# A nanobody against a Caudoviricetes cupin barrel protein

The target is the Cupin 2 conserved barrel domain-containing protein from Caudoviricetes sp.

Target sequence, possibly a single domain: MDIGNLGFKQEIVDDIIYREFEPTMDEDQLYWHKDAANRLIYVIEGEGWKLQMDNEIPFTLTENCEYFIQKETFHRLHLGKSKLILKIQEF

Starting nanobody, numbered sequentially along the chain: QVQLQESGGGLVQPGGSLRLSCAASGFTSSIRLMRWYRQAPGEEREFVAFIVVNSGQINYADSVKGRFTISRDNGKNTLYLQMNSLKPEDTAVYFCVALLRSGTQSWGQGTQVTVSS

A model of the two together, with the target as the first chain:
Amino acid sequence: MDIGNLGFKQEIVDDIIYREFEPTMDEDQLYWHKDAANRLIYVIEGEGWKLQMDNEIPFTLTENCEYFIQKETFHRLHLGKSKLILKIQEF
Amino acid sequence: QVQLQESGGGLVQPGGSLRLSCAASGFTSSIRLMRWYRQAPGEEREFVAFIVVNSGQINYADSVKGRFTISRDNGKNTLYLQMNSLKPEDTAVYFCVALLRSGTQSWGQGTQVTVSS
């Protein structure tokens, strides 16, 4: 369990991770962290949320687009204006 | 199925430049993510850079930021890596790899880059 992501709901279906973040969650829960696996993240729903990779400027997560997080790379989310629903595939 | 073929490697002096190409063929519409990796003798493979096809997101390993540029030819199915300010530690076999919609990864055969005085 990633303690930095405790403010979200999660379900795993056939090794696919579905995560939901509420825009009312405490932004302090969106910590810098890294993961041991590569992640391909598809934005099912969300407005105003940003992803920030280590040493990079945050960029907007656009609904119906997908993004990649290289394993062992520090990253964090920035709070948006709506519920954020992500489909995450690890590999 | 997707086939990848790298080219553009060679011998170059420190401070020089090379441009690597990775030509993709076959069912290229299935490609979701393209990456460059490199491997020096006796070392593990090292991530270099990626580009996400759908969003256009790009990122680099810290060791190459500011010196290397990844790009993609929009309709030609070719991935590029422009390598500037090359250092001896950049010496490696460079691999192109594609993640397909199926979840399968397709790897090229690699192209040798040697940076030596």

All structures here were modeled, and every effect on binding is a prediction rather than a measurement.

## CDR2 and its neighbors in CDR1

Trial 1 made the substitution I58K in the binder's CDR2, where Ile58 had no consistent contact with the target. Predicted affinity fell steeply relative to the starting design, which remained the baseline. The variant could not be placed on the target with confidence. Lost contacts do not explain this, although the isoleucine may have supported the loop itself.

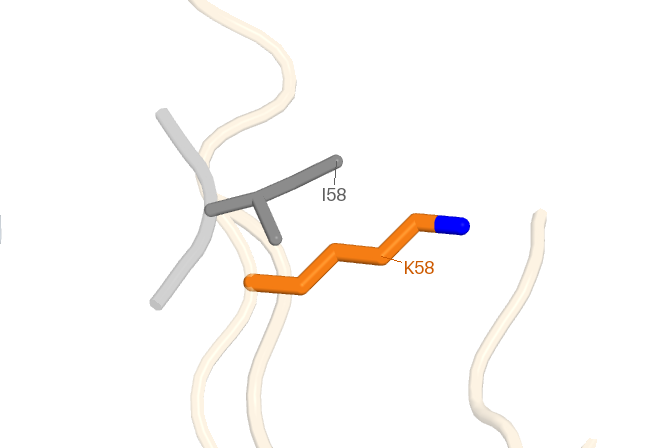
The I58K site, with the old side chain in gray and the new one in orange; target residues, blue in close-ups, are too distant to appear here. Each close-up shows one of several predicted models, with close polar atoms joined by dashes; a bond that most other predictions lack is treated as absent in the text.

Trial 2 introduced L33I in CDR1, where Leu33 rested against the target's Phe68. The predicted effect was strongly negative. Ile33 kept that contact and also reached the target's Leu40, but the binder's Val52 lost the target's Tyr67 and Phe68, and its Gln105 lost Phe91. Moving the branch closer to the backbone probably disturbed the surrounding fit, even though size and hydrophobicity were preserved.

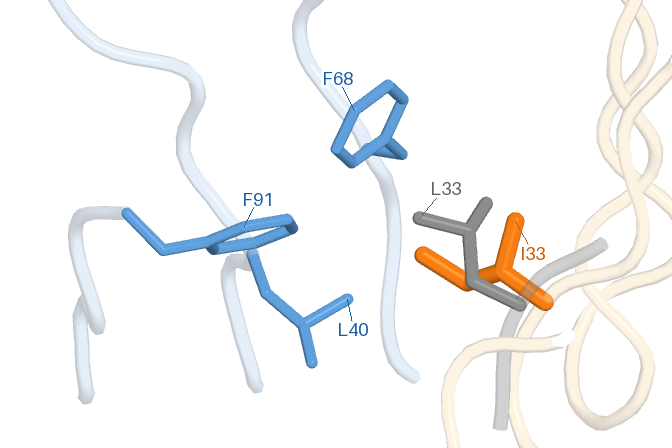
L33I beside the target's Leu40, Phe68 and Phe91.

Trial 3 combined F50M/N54L in CDR2. Phe50 had leaned on the target's Phe68, while Asn54 lay against the target's Cys65 and Glu66 and hydrogen-bonded to the Glu66 backbone. The pair was computed to be highly unfavorable, and no reliable binding arrangement emerged. An aromatic ring and a polar amide were removed together, so either loss could have been responsible.

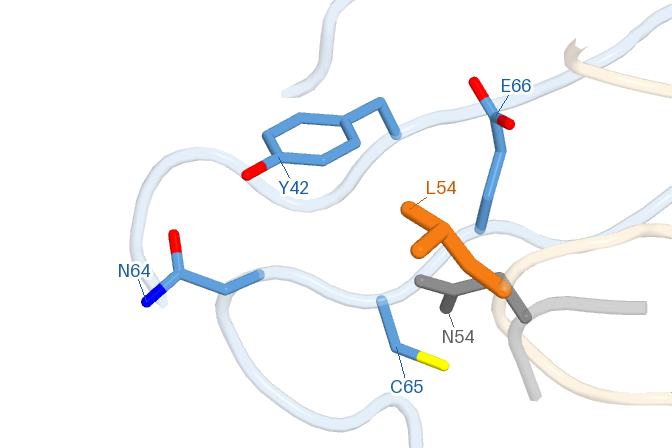
N54L with the target's Tyr42, Asn64, Cys65 and Glu66.

In trial 4, R32L/N59Y changed one residue in each loop. The binder's Arg32 had touched the target's Leu40, formed a salt bridge with Glu66 and hydrogen-bonded to Gln89; its Asn59 only grazed the target's Met53 and Glu56. This variant was predicted to bind far more weakly, and its position was uncertain. Leucine can make neither of arginine's polar interactions, but the tyrosine may also have contributed.

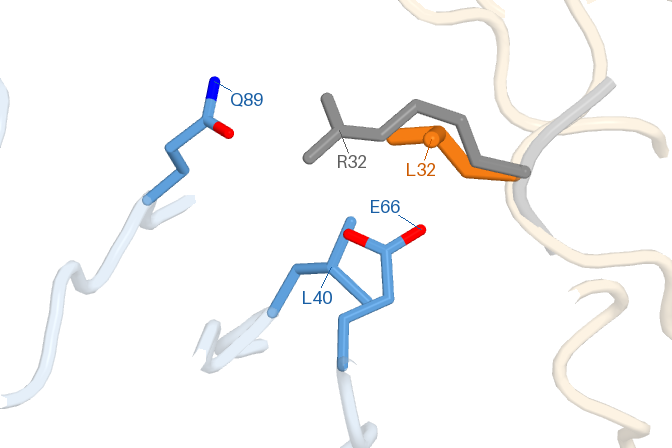
R32L, laid onto the baseline pose, with the target's Leu40, Glu66 and Gln89.

Trial 5 paired L33F/N54T, altering the leucine beside the target's Phe68 and the asparagine bonded to the backbone of the target's Glu66. Predicted affinity dropped sharply, with no dependable model of the complex. Phenylalanine might have crowded the site, and the shorter threonine might have missed the backbone, but their effects could not be separated.

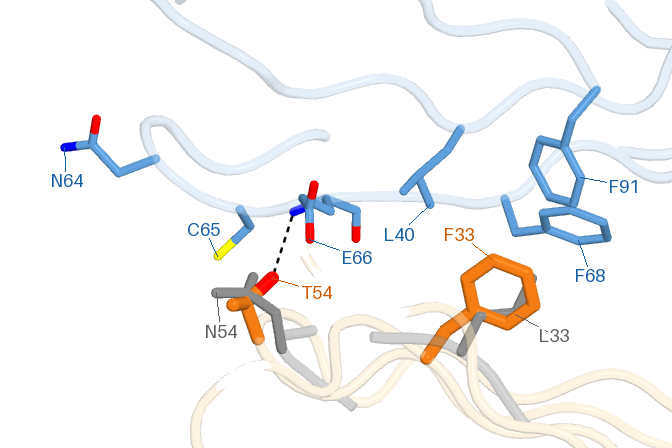
L33F/N54T among the target's Leu40, Asn64, Cys65, Glu66, Phe68 and Phe91.

## The surface around the target's Leu40

Trial 6 placed L99W in CDR3, where Leu99 lay against the target's Phe91. The predicted effect was negative. Trp99 touched the target's Asn38, Phe68 and Phe91, but the nanobody shifted and its Gln105 lost contact with Phe91. The bulky double ring seems to have fitted only by displacing the binder, so touching more residues brought no advantage.

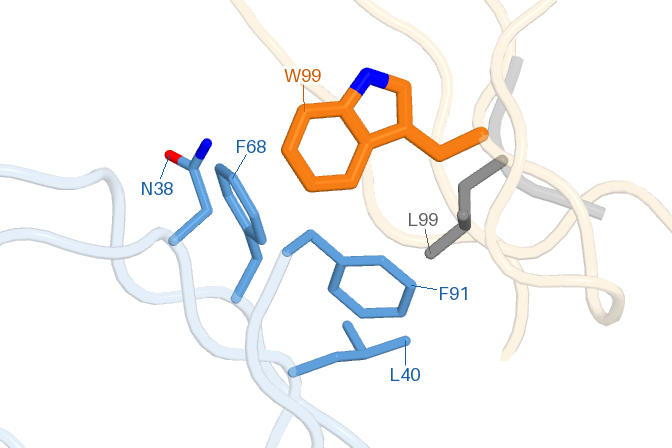
L99W with the target's Asn38, Leu40, Phe68 and Phe91.

Trial 7 made R32K, replacing the binder arginine that linked the target's Leu40, Glu66 and Gln89. The substitution was computed to be very unfavorable, and the binding mode was left in doubt. Positive charge alone was apparently insufficient. Arginine's flat guanidinium group can donate hydrogen bonds in several directions, which probably let it engage Glu66 and Gln89 together in a way that lysine could not.

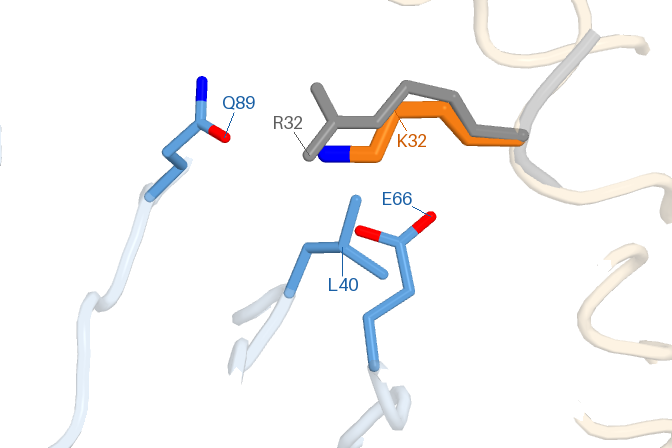
R32K, overlaid on the baseline pose, near the target's Leu40, Glu66 and Gln89.

## CDR2 along the target's Glu66–Phe68 strand

Trial 8 introduced S55K. The binder's Ser55 had hydrogen-bonded to the backbone of the target's Glu66 and nestled against Tyr67. Predicted affinity fell by a wide margin, and the variant found no convincing placement. A serine hydroxyl can bond at very short range, and a long side chain probably had too little room so close to the strand.

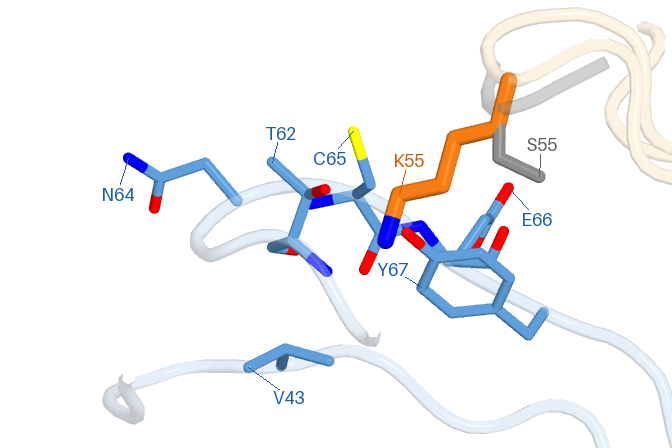
S55K, superimposed on the baseline pose, with the target's Val43, Thr62, Asn64, Cys65, Glu66 and Tyr67.

In trial 9, V52A shortened a binder residue that touched the target's Glu66, Tyr67 and Phe68. The variant was predicted to bind much more weakly, in an orientation that could not be trusted. Removing two methyl groups likely left a gap over the middle of the strand.

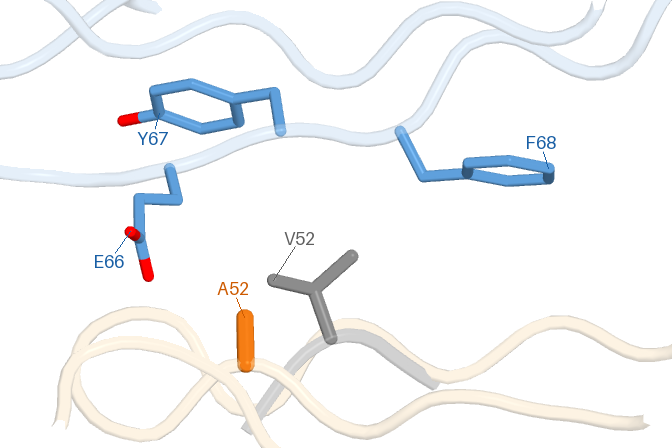
V52A facing the target's Glu66, Tyr67 and Phe68.

Trial 10 made N59D, where the binder's Asn59 only brushed the target's Met53 and Glu56. The predicted effect was large and negative, and the complex was not confidently modeled. Aspartate has nearly the same shape as asparagine, so repulsion from Glu56 or the loss of a hydrogen-bond donor may have mattered, though the faint original contacts give little evidence.

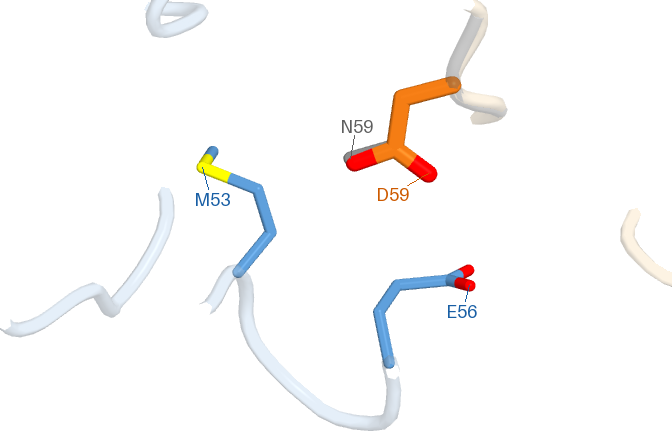
N59D, laid onto the baseline pose, beside the target's Met53 and Glu56.

Trial 11 introduced Q57I. The binder's Gln57 had lain against the target's Phe59 and Tyr67 while hydrogen-bonding to the backbone of Phe68. This was computed to be strongly unfavorable, with no well-defined docking position. Isoleucine might seem suited to aromatic neighbors, but it lacks glutamine's reach and its amide, and the backbone bond was probably important.

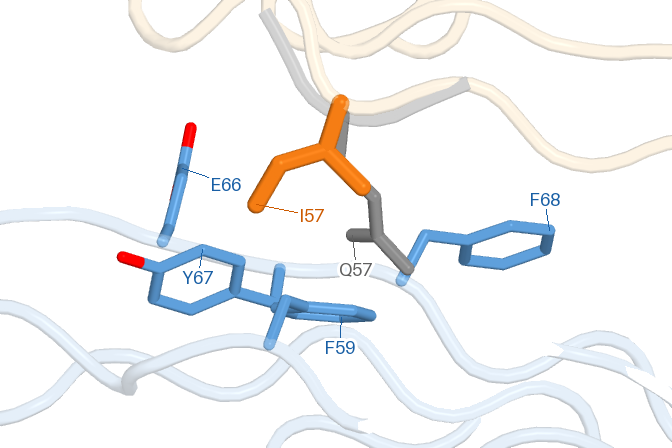
Q57I, overlaid on the baseline pose, with the target's Phe59, Glu66, Tyr67 and Phe68.

## The target's Phe68 and nearby polar contacts

Trial 12 made R35Y in CDR1, where Arg35 touched the target's Phe68 and Phe91. Predicted affinity rose, and the variant became the baseline. Tyr35 touched only Phe68. The binder's Phe50 gained contact with the target's Gln70, while its Val52 lost Tyr67 and its Gln105 lost Phe91. These contacts do not readily explain the gain; one possibility is that arginine, with no salt bridge to the target, had been costly to bury there.

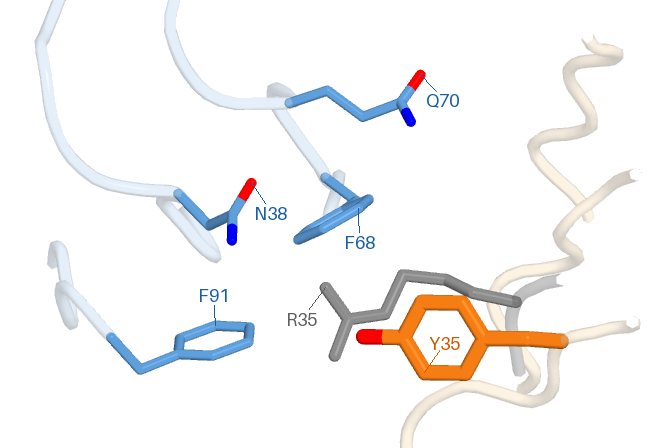
R35Y with the target's Asn38, Phe68, Gln70 and Phe91.

Trial 13 added S55Y to this baseline, replacing the serine that touched the target's Tyr67 and bonded to the Glu66 backbone. The predicted effect was severely negative, and the binder's placement was unresolved. Tyrosine retains a hydroxyl but carries it at the far end of a ring. As with lysine, the likely difficulty was excess size at a close approach.

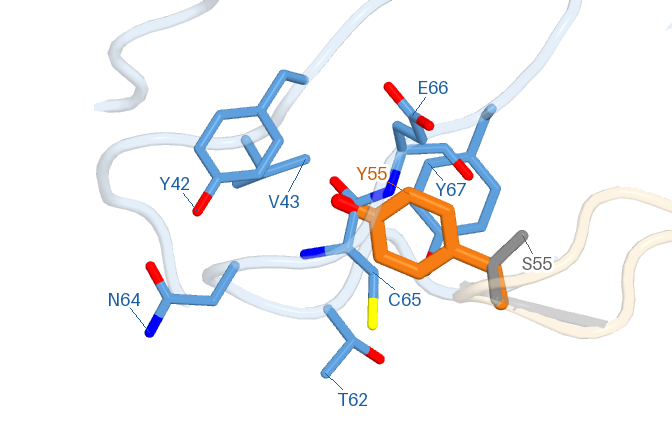
S55Y, superimposed on the baseline pose, among the target's Tyr42, Val43, Thr62 and Asn64 through Tyr67.

Trial 14 repeated Q57I, now with Tyr35 present. The binder's Gln57 still touched the target's Phe59 and Tyr67 and bonded to the Phe68 backbone. Once more the variant was predicted to bind far more weakly and gave no trustworthy pose. The same result in two backgrounds strengthened the case for the glutamine amide.

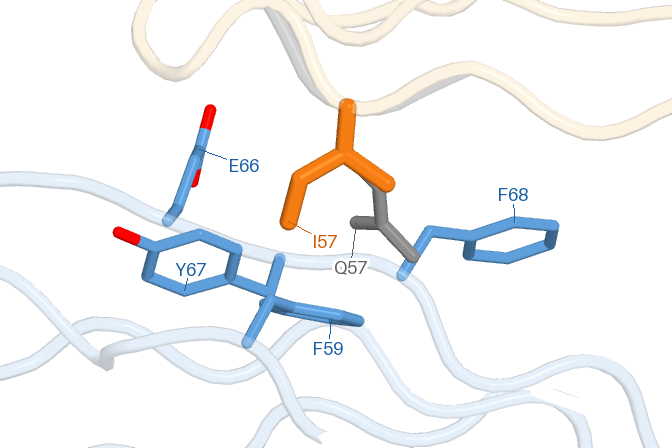
Q57I, laid onto the pose of the Tyr35 baseline, near the target's Phe59, Glu66, Tyr67 and Phe68.

In trial 15, R32E reversed the charge of the binder residue that formed a salt bridge with the target's Glu66 and a hydrogen bond with Gln89. Predicted affinity fell drastically, and no secure arrangement was found. Glutamate would be expected to repel Glu66, although the lysine result suggested that losing the guanidinium group was already damaging.

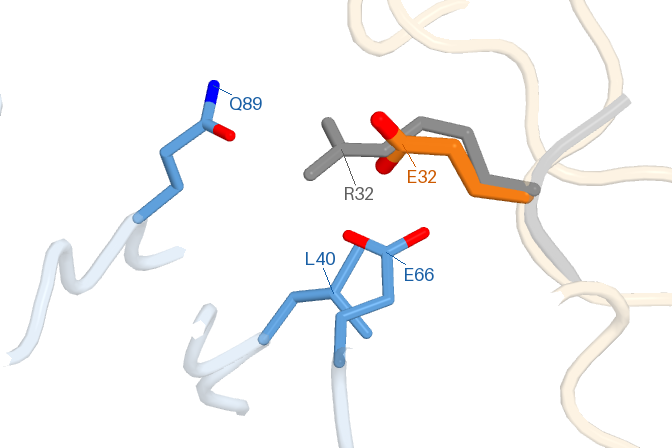
R32E, overlaid on the baseline pose, with the target's Leu40, Glu66 and Gln89.

## The target's Leu40, Phe68 and Phe91 patch

Trial 16 combined L33V/V52G. In the baseline, the binder's Leu33 touched the target's Phe68, and its Val52 touched Glu66. The combination was computed to be highly unfavorable. Val33 still met Phe68, but Gly52 made no lasting contact. The binder's Arg32 also lost its hydrogen bond to the target's Gln89, its Phe50 lost Gln70, and its Asn54 lost Cys65. Shrinking both side chains probably loosened the wider interface, with the share of each unknown.

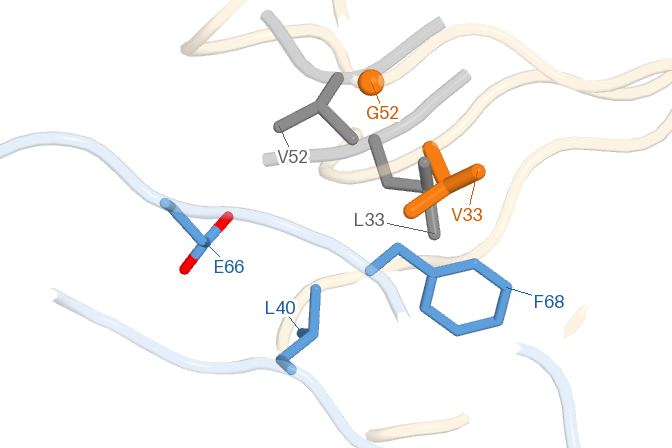
L33V/V52G opposite the target's Leu40, Glu66 and Phe68.

Trial 17 introduced L99Y at the CDR3 leucine resting on the target's Phe91. The predicted effect was positive, and the substitution joined Tyr35 in the baseline. Tyr99 kept the Phe91 contact and extended to the target's Leu40. A single ring apparently spanned these hydrophobic residues without the displacement seen with tryptophan, although tryptophan had been tried while the binder still carried Arg35.

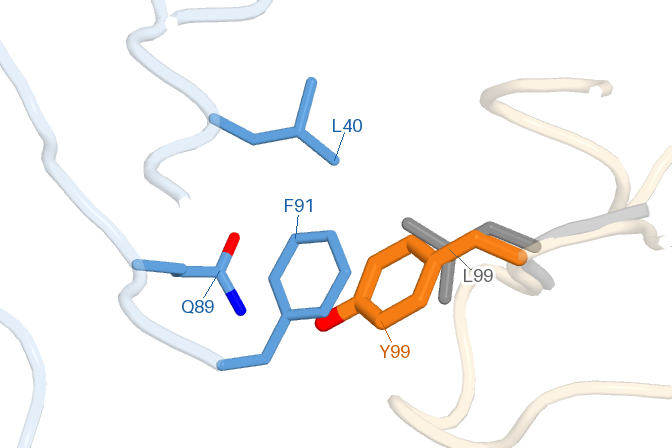
L99Y beside the target's Leu40, Gln89 and Phe91.

Trial 18 made L33Q, again changing the binder leucine next to the target's Phe68. The variant was predicted to bind much more weakly, and its location on the target was uncertain. A polar amide probably suited this hydrophobic spot poorly. Taken with the isoleucine result, this suggested that both leucine's shape and its nonpolar character mattered.

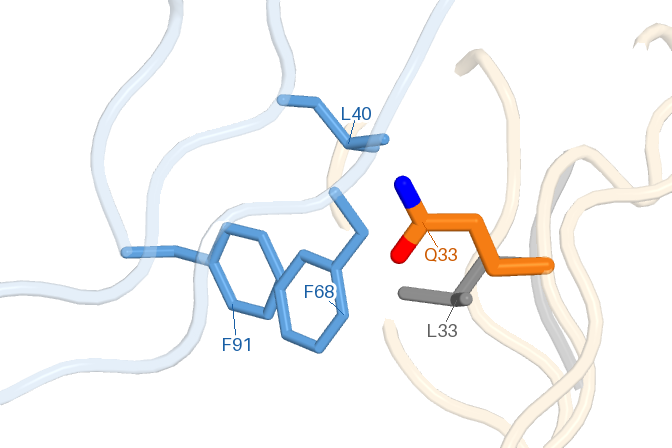
L33Q, superimposed on the baseline pose, with the target's Leu40, Phe68 and Phe91.

Trial 19 paired Y35E/Q105E. The binder's Tyr35 had rested on the target's Phe68, while Gln105 in CDR3 scarcely reached Phe91. The pair was computed to be favorable and was carried forward. Glu35 and Glu105 only skimmed Phe68 and Phe91, respectively, but the binder's Asn59 gained a hydrogen bond to the target's Gln70. A small readjustment may have allowed that bond. Neither glutamate could be credited alone, and their own contacts did not explain the gain, though a ring at position 35 was evidently dispensable.

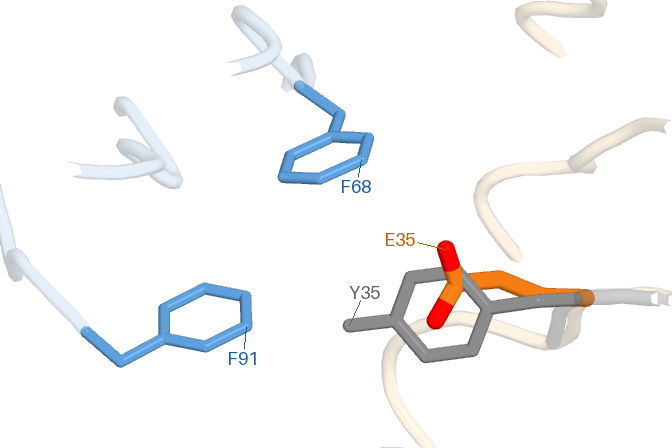
Y35E near the target's Phe68 and Phe91.

## What the target asks of a binder

The best design was that of trial 19, which differed from the start by R35E/L99Y/Q105E. It was predicted to bind far more tightly than the starting nanobody, and its interface was modeled with confidence.

Final sequence: QVQLQESGGGLVQPGGSLRLSCAASGFTSSIRLMEWYRQAPGEEREFVAFIVVNSGQINYADSVKGRFTISRDNGKNTLYLQMNSLKPEDTAVYFCVAYLRSGTESWGQGTQVTVSS

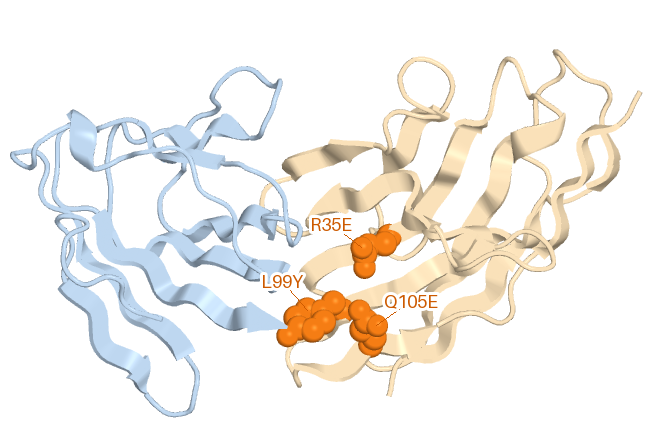
The final complex, with the target in pale blue, the binder in pale orange and the side chains that differ from the start as orange spheres.

The predictions favored a binder that hydrogen-bonded to the backbone of the target's strand, using Asn54 and the small Ser55 at Glu66, and Gln57 at Phe68. They also favored arginine at binder position 32, whose guanidinium group engaged the target's Glu66 and Gln89 together.

Around the target's Phe68, the preferred binder residues were the closely fitting, nonpolar Leu33, Phe50 and Val52, with Tyr99 covering the target's Leu40 and Phe91. The evidence for Phe50 and Asn54 came only from paired substitutions. At the rim, the binder's Asn59 bonded to the target's Gln70. Its framework residues Phe47 and Lys65, which were never varied, supplied a contact with Gln70 and a salt bridge with Glu56, respectively.

Binder position 35 offered the most freedom, accepting tyrosine, or glutamate together with Glu105, in place of arginine. The predictions argued against long or bulky side chains at binder position 55, smaller ones at 52, tryptophan at 99, aspartate at 59 and lysine at 58. Even the conservative-looking R32K and L33I were strongly disfavored, suggesting that this target asks for exact shape and hydrogen-bond geometry as well as the appropriate charge or hydrophobicity.